Target, a bacterial DinB-like domain-containing protein (possibly a single domain of it): MSAAEGYKKELEMTLKFFQTTISVFEEADSGYTPQPELYTVASHVAHTGDTVSWFIEGAFGAGWNMDFEAEVAKAKAVTSLAEAKKQLEQAFANAAGVIGAASDQELFEPIPDKRIMEGAPRCSIVSGITDHTAHHRGALAVYARLKGKEPPMPYA

Starting design, an 87-residue minibinder: GAEEIRDELFQVKAQISEIEEGIEELEILLEKLKKEGGNNKELIEWAENRLNLLELKLKYMKEREKNLKAELKDADDDDDDDDEDEN

This is the structural model for those sequences.
């Protein structure tokens, strides 16, 4: 199995685990948040997808977008869980396409834009995506329980 | 220069050590998961994929280490050409 196929598979599994946890939410849950300053369900899901795209653009595209305030505002503007899920799936599909087309050299050489993850190989963004996606999956598991919903076991 | 090559070689050696430790940890985990059986299929698949990726990365980093050692040897040989006979 090539490195590209292996990293692509890790992205697919990361998405699957996330989708399993959020499967308990309905469209009516889109705007739910336990506190006004926190992301809603829809915003968490949209932000997760936006960050996947951010990692890909940082390592394989034009470089790191450092306007984090704009990224927060973008995520908070997404009010539909169905729309957020569509954006998330699109971001992961695009990431899989970019990773799947990369050579071993491209995957293992350092990220050119040194402002974030300096010295790390491009493939390191897959660990970043996995970690960040799991972080928001954990937050949404808590949101689900606060609404009296029990998320399914993701690893089964 | 030689100093920059030494710095990179140090970093690459550290990465090799971390990768080798990660491979050992995943081999232990895989053995345990396969003995348990049952509903560990996705965890086994995840761990096997991670092991494959670490092995590919280890191969790349060992080649990088070899190239850096050769570059360092050439850079150290060039340092012997200091011009010290000018007054």
């Amino acid at each position: 199995m090539s490195a590209a196929e292996g990293y692509k598979k890790e992205l697919e599994m990361t998405l699957k685990f996330f989708q399993t946890t959020i499967s308990v939410f309905e469209e009516a849950d889109s705007g739910y948040t336990p506190q006004p300053e926190l992301y809603t369900v829809a915003s968490h899901v949209a932000h997760t997808g936006d960050t996947v795209s951010w990692f890909i653009e940082g390592a394989f595209g034009a470089g790191w977008n450092m306007d984090f305030e704009a990224e927060v505002a973008k995520a908070k503007a997404v009010t539909s869980l169905a729309e957020a899920k569509k954006q998330l799936e699109q971001a992961f599909a695009n990431a899989a396409g970019v990773i799947g087309a990369a050579s071993d050299q491209e995957l293992f050489e350092p990220i050119p834009d040194k402002r974030i993850m300096e010295g790390a190989p491009r493939c390191s963004i897959v660990s970043g995506i996995t970690d960040h996606t799991a972080h928001h999956r954990g937050a949404l598991a808590v949101y689900a329980r606060l609404k009296g919903k029990e998320p399914p076991m993701p690893y089964a | 220069g030689a100093e920059e090559i030494r710095d990179e070689l140090f970093q690459v050696k550290a990465q090799i050590s971390e990768i080798e430790e990660g491979i050992e940890e995943l081999e232990i985990l895989l053995e345990k998961l396969k003995k348990e059986g049952g509903n560990n299929k996705e965890l086994i698949e995840w761990a096997e994929n991670r092991l494959n990726l670490l092995e590919l990365k280890l191969k790349y980093m060992k080649e990088r280490e070899k190239n850096l050692k050769a570059e360092l040897k050439d850079a150290d040989d060039d340092d012997d050409d200091d011009d010290e006979d000018e007054n």

The site was a mostly helical surface of the target, and the starting binder lay across it with its second helix. At one end, binder E42 formed a salt bridge with target K16, and binder L43 rested against Y155 near the target's C-terminus. In the middle, binder W46, N49, R50, L53 and L56 followed the target's N-terminal stretch from M13 back to S2. At the other end, binder K57 and Y60 met target F108.

All structures and binding outcomes here came from computation, and none was measured. Each round applied substitutions to the baseline, the best design up to that point, and was compared with it.

Round 1 made E42->Y and L56->V, and predicted affinity was lower. The variant could not be placed reliably on the target, so its contacts were unknown. Tyrosine lacks the charge that had paired E42 with target K16. Valine is shorter than the leucine that had reached target S2 and A3, and is less suited to a helix. Either could have contributed. The starting design remained the baseline.

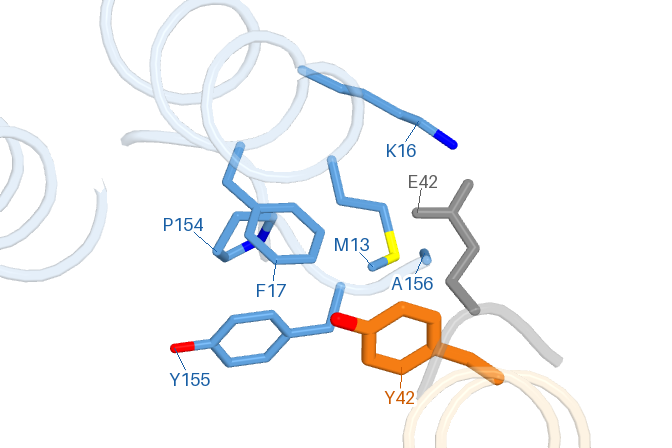
E42->Y near target K16, F17 and Y155, with the old side chain in gray, the new one in orange and target residues in blue. In every panel, a dashed line is a polar contact in that particular model; the description keeps to bonds found in a majority of the models.

Round 2 combined R50->E with K57->F, a pair the calculation disfavored. Again no dependable binding geometry emerged. R50 had formed a salt bridge with target E10, so a glutamate there would probably have replaced attraction with repulsion. K57 had lain against target F108, but whether a ring could do the same was left open. Neither substitution was kept.

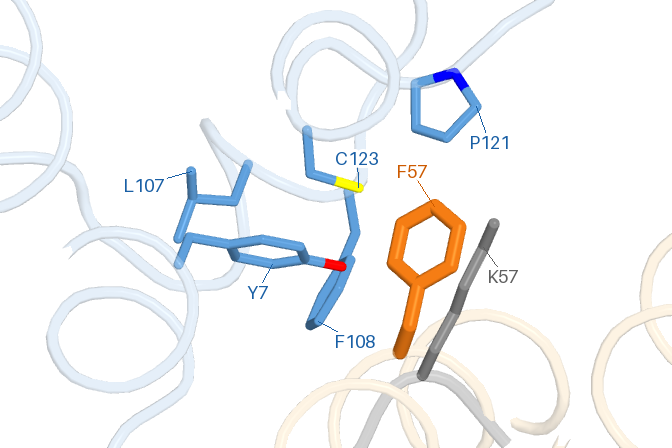
K57->F near target Y7, F108 and C123, with the variant laid onto the earlier design's pose.

In round 3, N40->L and W46->F were predicted to be strongly advantageous. W46 had contacted only target M13, whereas the smaller F46 nestled among E10, M13, F17 and T130. A compact, nonpolar ring seemed to fit this largely hydrophobic patch better than the bulky indole. In the binder loop just before helix 2, N40 had made no lasting contact, and L40 now brushed target M153 and Y155.

Nearby, binder E42 gained contacts with target F17 and A156 and a backbone-to-backbone hydrogen bond with Y155, while binder N52 lost its hydrogen bond to the backbone of target M1. This end of the helix appeared to have settled more closely against the target's tail, although the shares of the two substitutions could not be separated. Both were carried into the new baseline.

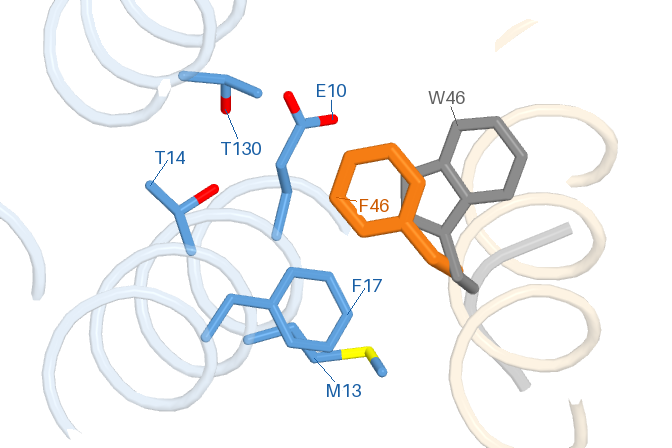
W46->F among target E10, M13, T14, F17 and T130.

Round 4 tried L40->H and F46->Y, and predicted affinity was much lower. H40 lost the leucine's light contact with the tail, and Y46 touched only target M13, as tryptophan had. Binder E42 gave up its contacts with F17 and A156 and its backbone bond to Y155. Tyrosine differs from phenylalanine by just a hydroxyl, so the patch may have had no room for an extra polar group, though the more polar residue at 40 could also have been responsible. The baseline kept L40 and F46.

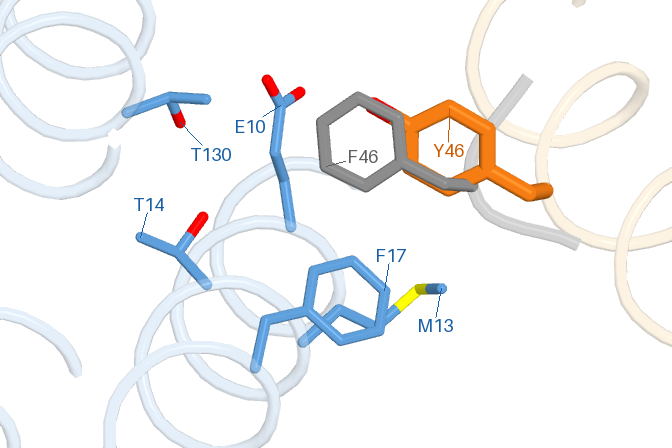
F46->Y with target E10, M13, T14, F17 and T130.

K41->Y and E45->D, in round 5, were predicted to be tolerated, with no clear change either way. Binder position 41 only grazed target Y155 and A156, whether it held lysine or tyrosine. D45 preserved the glutamate's salt bridge to target K9 and its contact with M13, though it no longer lay along K9. The shorter acid apparently supplied what mattered, but the pair was not adopted.

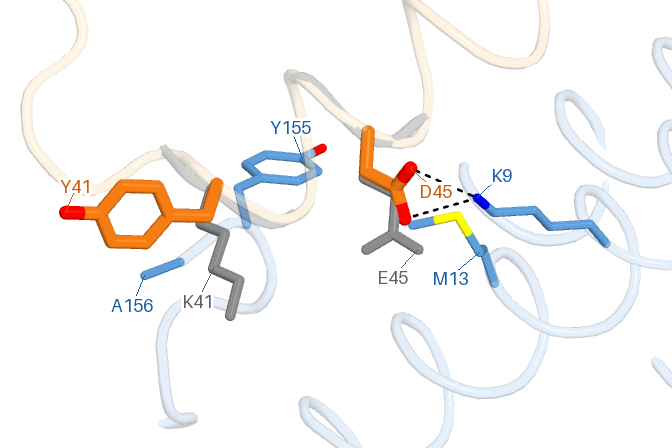
E45->D and K41->Y with target K9, M13, Y155 and A156.

Round 6 introduced N39->M and L43->Y, which left predicted affinity essentially unchanged. Like the asparagine, M39 skimmed target M153, Y155 and A156 from the binder's loop. Y43 kept both of the leucine's interactions with target Y155, the packing and a backbone-to-backbone hydrogen bond. Such a bond requires no particular side chain, and either large residue could evidently lie against the target's ring. The baseline did not change.

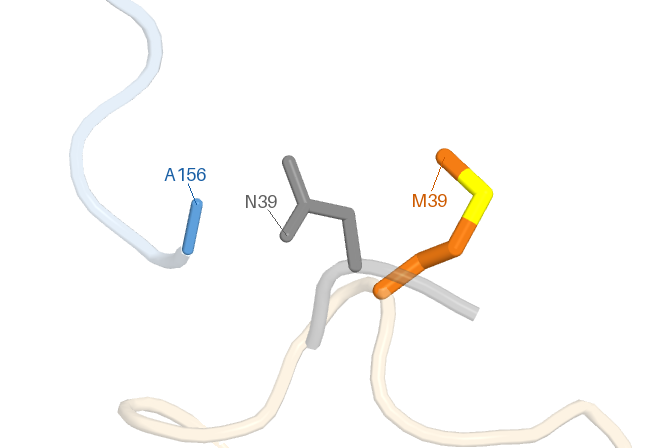
N39->M beside target A156.

Round 7 paired L43->Y with F46->R and was predicted to be damaging. R46 formed a salt bridge with target E10 and a hydrogen bond with T14, and still touched M13, but it left F17 and T130. Binder N49 and N52 gained hydrogen bonds to target E10 and the M1 backbone, respectively. However, Y43 and E42 both lost their backbone bonds to Y155, and E42 drew away from F17 and A156.

Since Y43 had been tolerated in round 6, the arginine was the likelier cause. The new polar contacts apparently did not make up for the lost ring and looser hold on the tail. The pair was dropped.

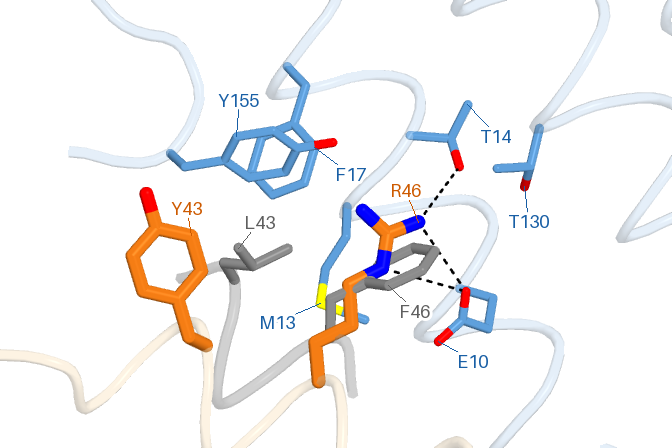
F46->R and L43->Y with target E10, M13, T14, F17, T130 and Y155.

In round 8, the calculation strongly disfavored N39->H with L40->R. Neither new loop residue stayed in contact with the target's tail. The effect spread into helix 2, where E42 lost target F17, and both E42 and L43 lost their backbone bonds to Y155. This happened with F46 still present, suggesting that the loop mattered more than its light contacts implied, perhaps by positioning the start of the helix. N39 and L40 were retained.

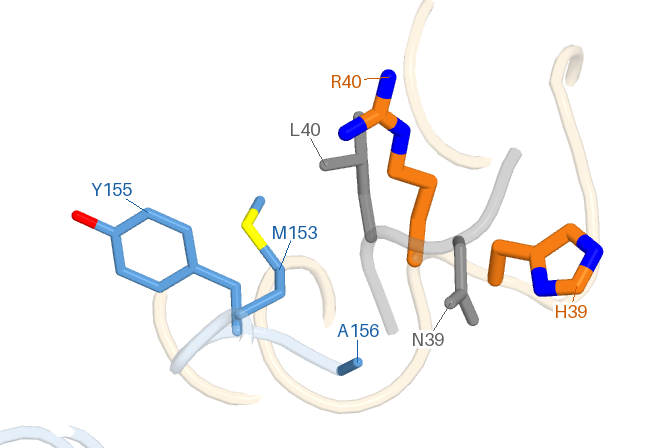
N39->H and L40->R near target M153, Y155 and A156.

Round 9 made E45->G and F46->I, giving a much lower predicted affinity. Glycine removed the salt bridge to target K9 and the contact with M13, and it also tends to destabilize helices. I46 reached target M13 and F17 but not E10 or T130, so a branched aliphatic side chain covered less of the patch than the flat ring had. Binder E42 picked up M13 while losing F17 and Y155, and N49 gained a hydrogen bond to target E10. Both substitutions were discarded.

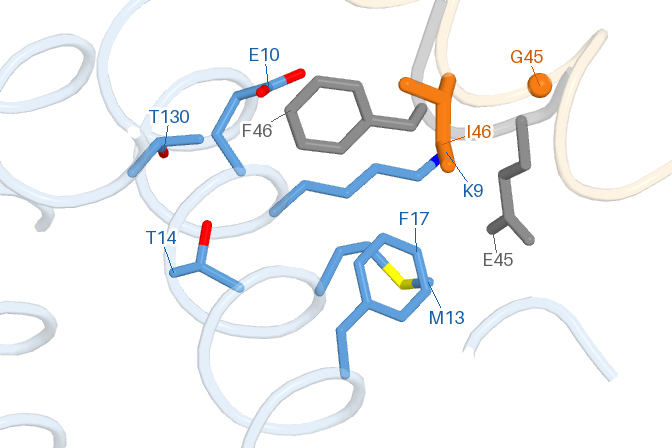
F46->I and E45->G with target K9, E10, M13, F17 and T130.

For N49->Y and K57->Y in round 10, the prediction was severely damaging. No reliable arrangement of the complex was found. N49 had sat against target G6 and K9 and hydrogen-bonded to the G6 backbone. Glycine lets a neighboring helix approach closely, so a tyrosine opposite it may have been too large. The ring replacing K57 beside target F108 could also have interfered. The baseline stood.

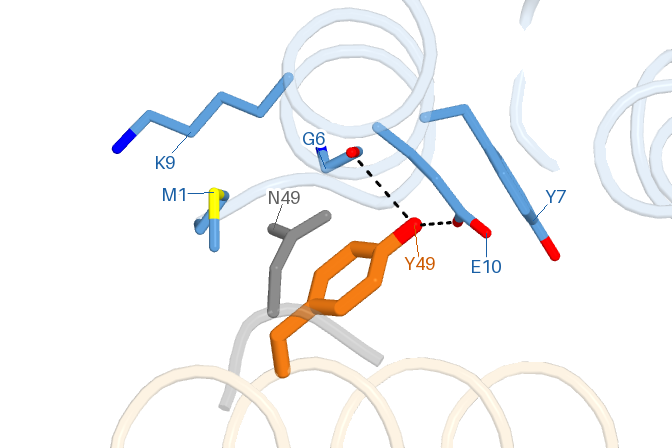
N49->Y near target G6, Y7, K9 and E10.

Round 11 tested E20->K and L43->E, and the calculation came out heavily against them. This variant also lacked a trustworthy placement. E20, in binder helix 1, had made no persistent contact with the target, whereas L43 had lain against Y155. Putting a charge where leucine and tyrosine had both been accommodated was a plausible cause, although the charge reversal at 20 might have affected the binder itself. Neither was carried forward.

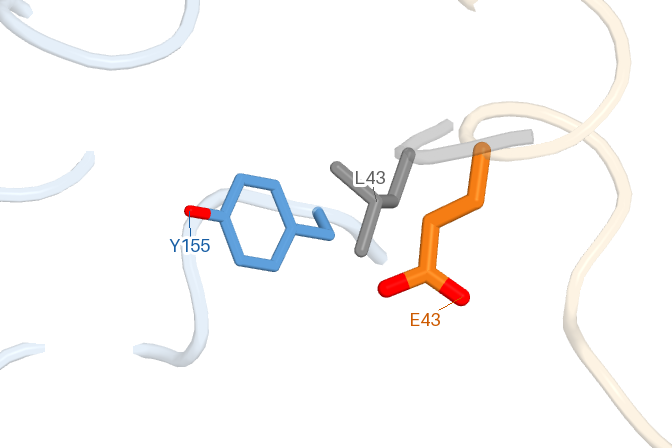
L43->E beside target Y155.

Round 12 brought Q11->W and D82->K, and predicted affinity was higher. Q11, in helix 1, had not engaged the target, but W11 reached P110 and P121 in its loops. Proline rings make good partners for a broad aromatic face. In helix 2, K57 gained a contact with target C123, and M61 one with F108. Position 82 stayed clear of the target as either aspartate or lysine. The contacts therefore pointed to the tryptophan, though an effect of the changed charge could not be excluded. This variant became the baseline, with both substitutions.

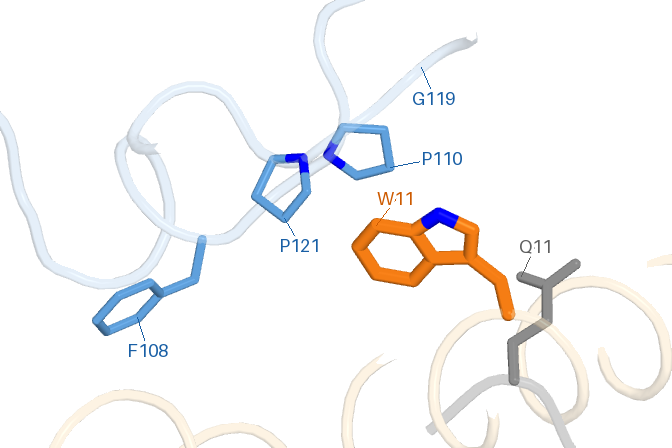
Q11->W with target F108, P110, G119 and P121.

R50->K and L53->I, in round 13, were predicted to be very damaging. K50 preserved both the packing and the salt bridge with target E10. I53 kept G6 and Y7 but lost A3, and binder F46 and K57 lost T130 and C123, respectively. There were gains too: binder L56 touched target S2, and Y60 and R64 made a hydrogen bond and a salt bridge with target E109. Isoleucine branches closer to the backbone than leucine and may have shifted the helix, but the contacts did not fully explain so large a drop. The baseline kept R50 and L53.

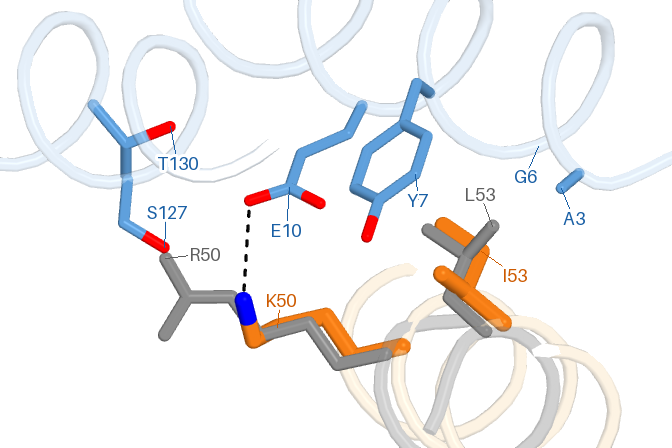
L53->I and R50->K with target A3, G6, Y7, E10, S127 and T130.

With K57->L and Y60->S in round 14, predicted affinity fell sharply. The long lysine had spanned target F108, P121 and C123, and the tyrosine had covered D104, Q105 and F108. Each shorter replacement touched only F108. Binder M61 also lost F108, R50 no longer lay along E10, and F46 lost T130. Trimming this end seemed to loosen the helix well beyond the substituted positions, and the pair was rejected.

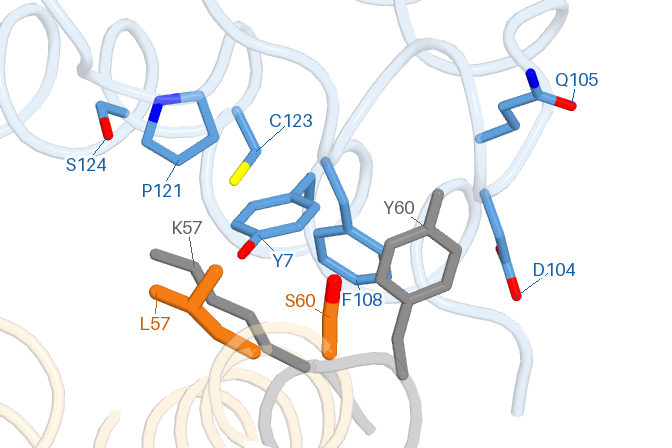
K57->L and Y60->S with target D104, Q105, F108, P121 and C123.

Round 15 made L53->K and M61->P, which were strongly disfavored by the calculation. The binder adopted a different pose, in which K53 formed a salt bridge with target D131 instead of lying against A3, G6 and Y7. P61 lost the methionine's contact with F108. A charge on that close-fitting surface and a helix-breaking proline could each have upset the original arrangement. Neither was kept.

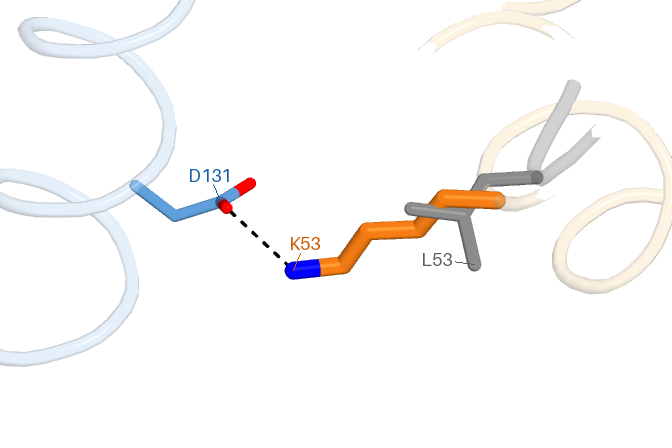
L53->K with target D131, with the old binder laid onto the new pose.

The best design overall came from round 12 and carried Q11->W, N40->L, W46->F and D82->K. Its interface was modelled with confidence, and its predicted affinity was much higher than that of the start.

Final design: GAEEIRDELFWVKAQISEIEEGIEELEILLEKLKKEGGNLKELIEFAENRLNLLELKLKYMKEREKNLKAELKDADDDDDDKDEDEN

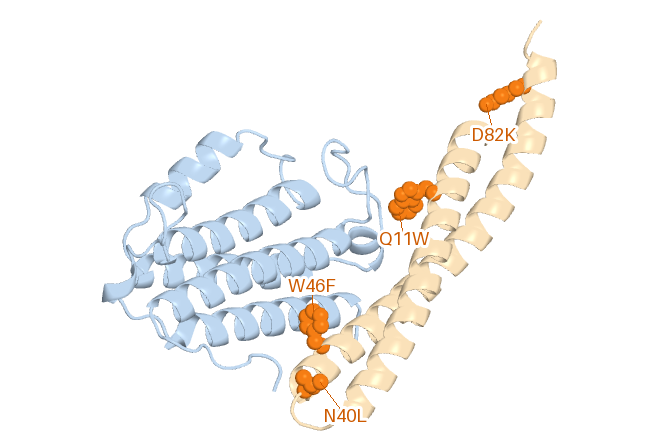
The whole final complex, with the target in pale blue, the binder in pale orange and the side chains that differ from the start as orange spheres.

Overall, the predictions favored a binder helix fitted closely along the target's N-terminal helix and held at both ends. Every round changed two residues, so preferences at single positions remained inferences. In the center, the favored residues were phenylalanine at binder 46 against target M13 and F17, a compact asparagine at 49 opposite G6, and leucine at 53 over A3, G6 and Y7. Complementary charges flanked them: binder E42 for target K16, either acid at 45 for K9, and R50 for E10.

At the target's tail, the calculation favored leucine at binder 40, leucine or tyrosine at 43, and intact backbone hydrogen bonds to Y155. At the opposite end, it favored long or large side chains around target F108 (binder K57, Y60 and M61), with tryptophan at 11 reaching P110 and P121.

The predictions argued against polar or charged residues at binder 40, a charge at 43 or 53, an acid at 50, bulk at 49, and any of the tested alternatives to phenylalanine at 46. Variants with shorter side chains at 57 and 60, or with glycine or proline in helix 2, also fared poorly. New salt bridges did not rescue predicted affinity when close packing was lost.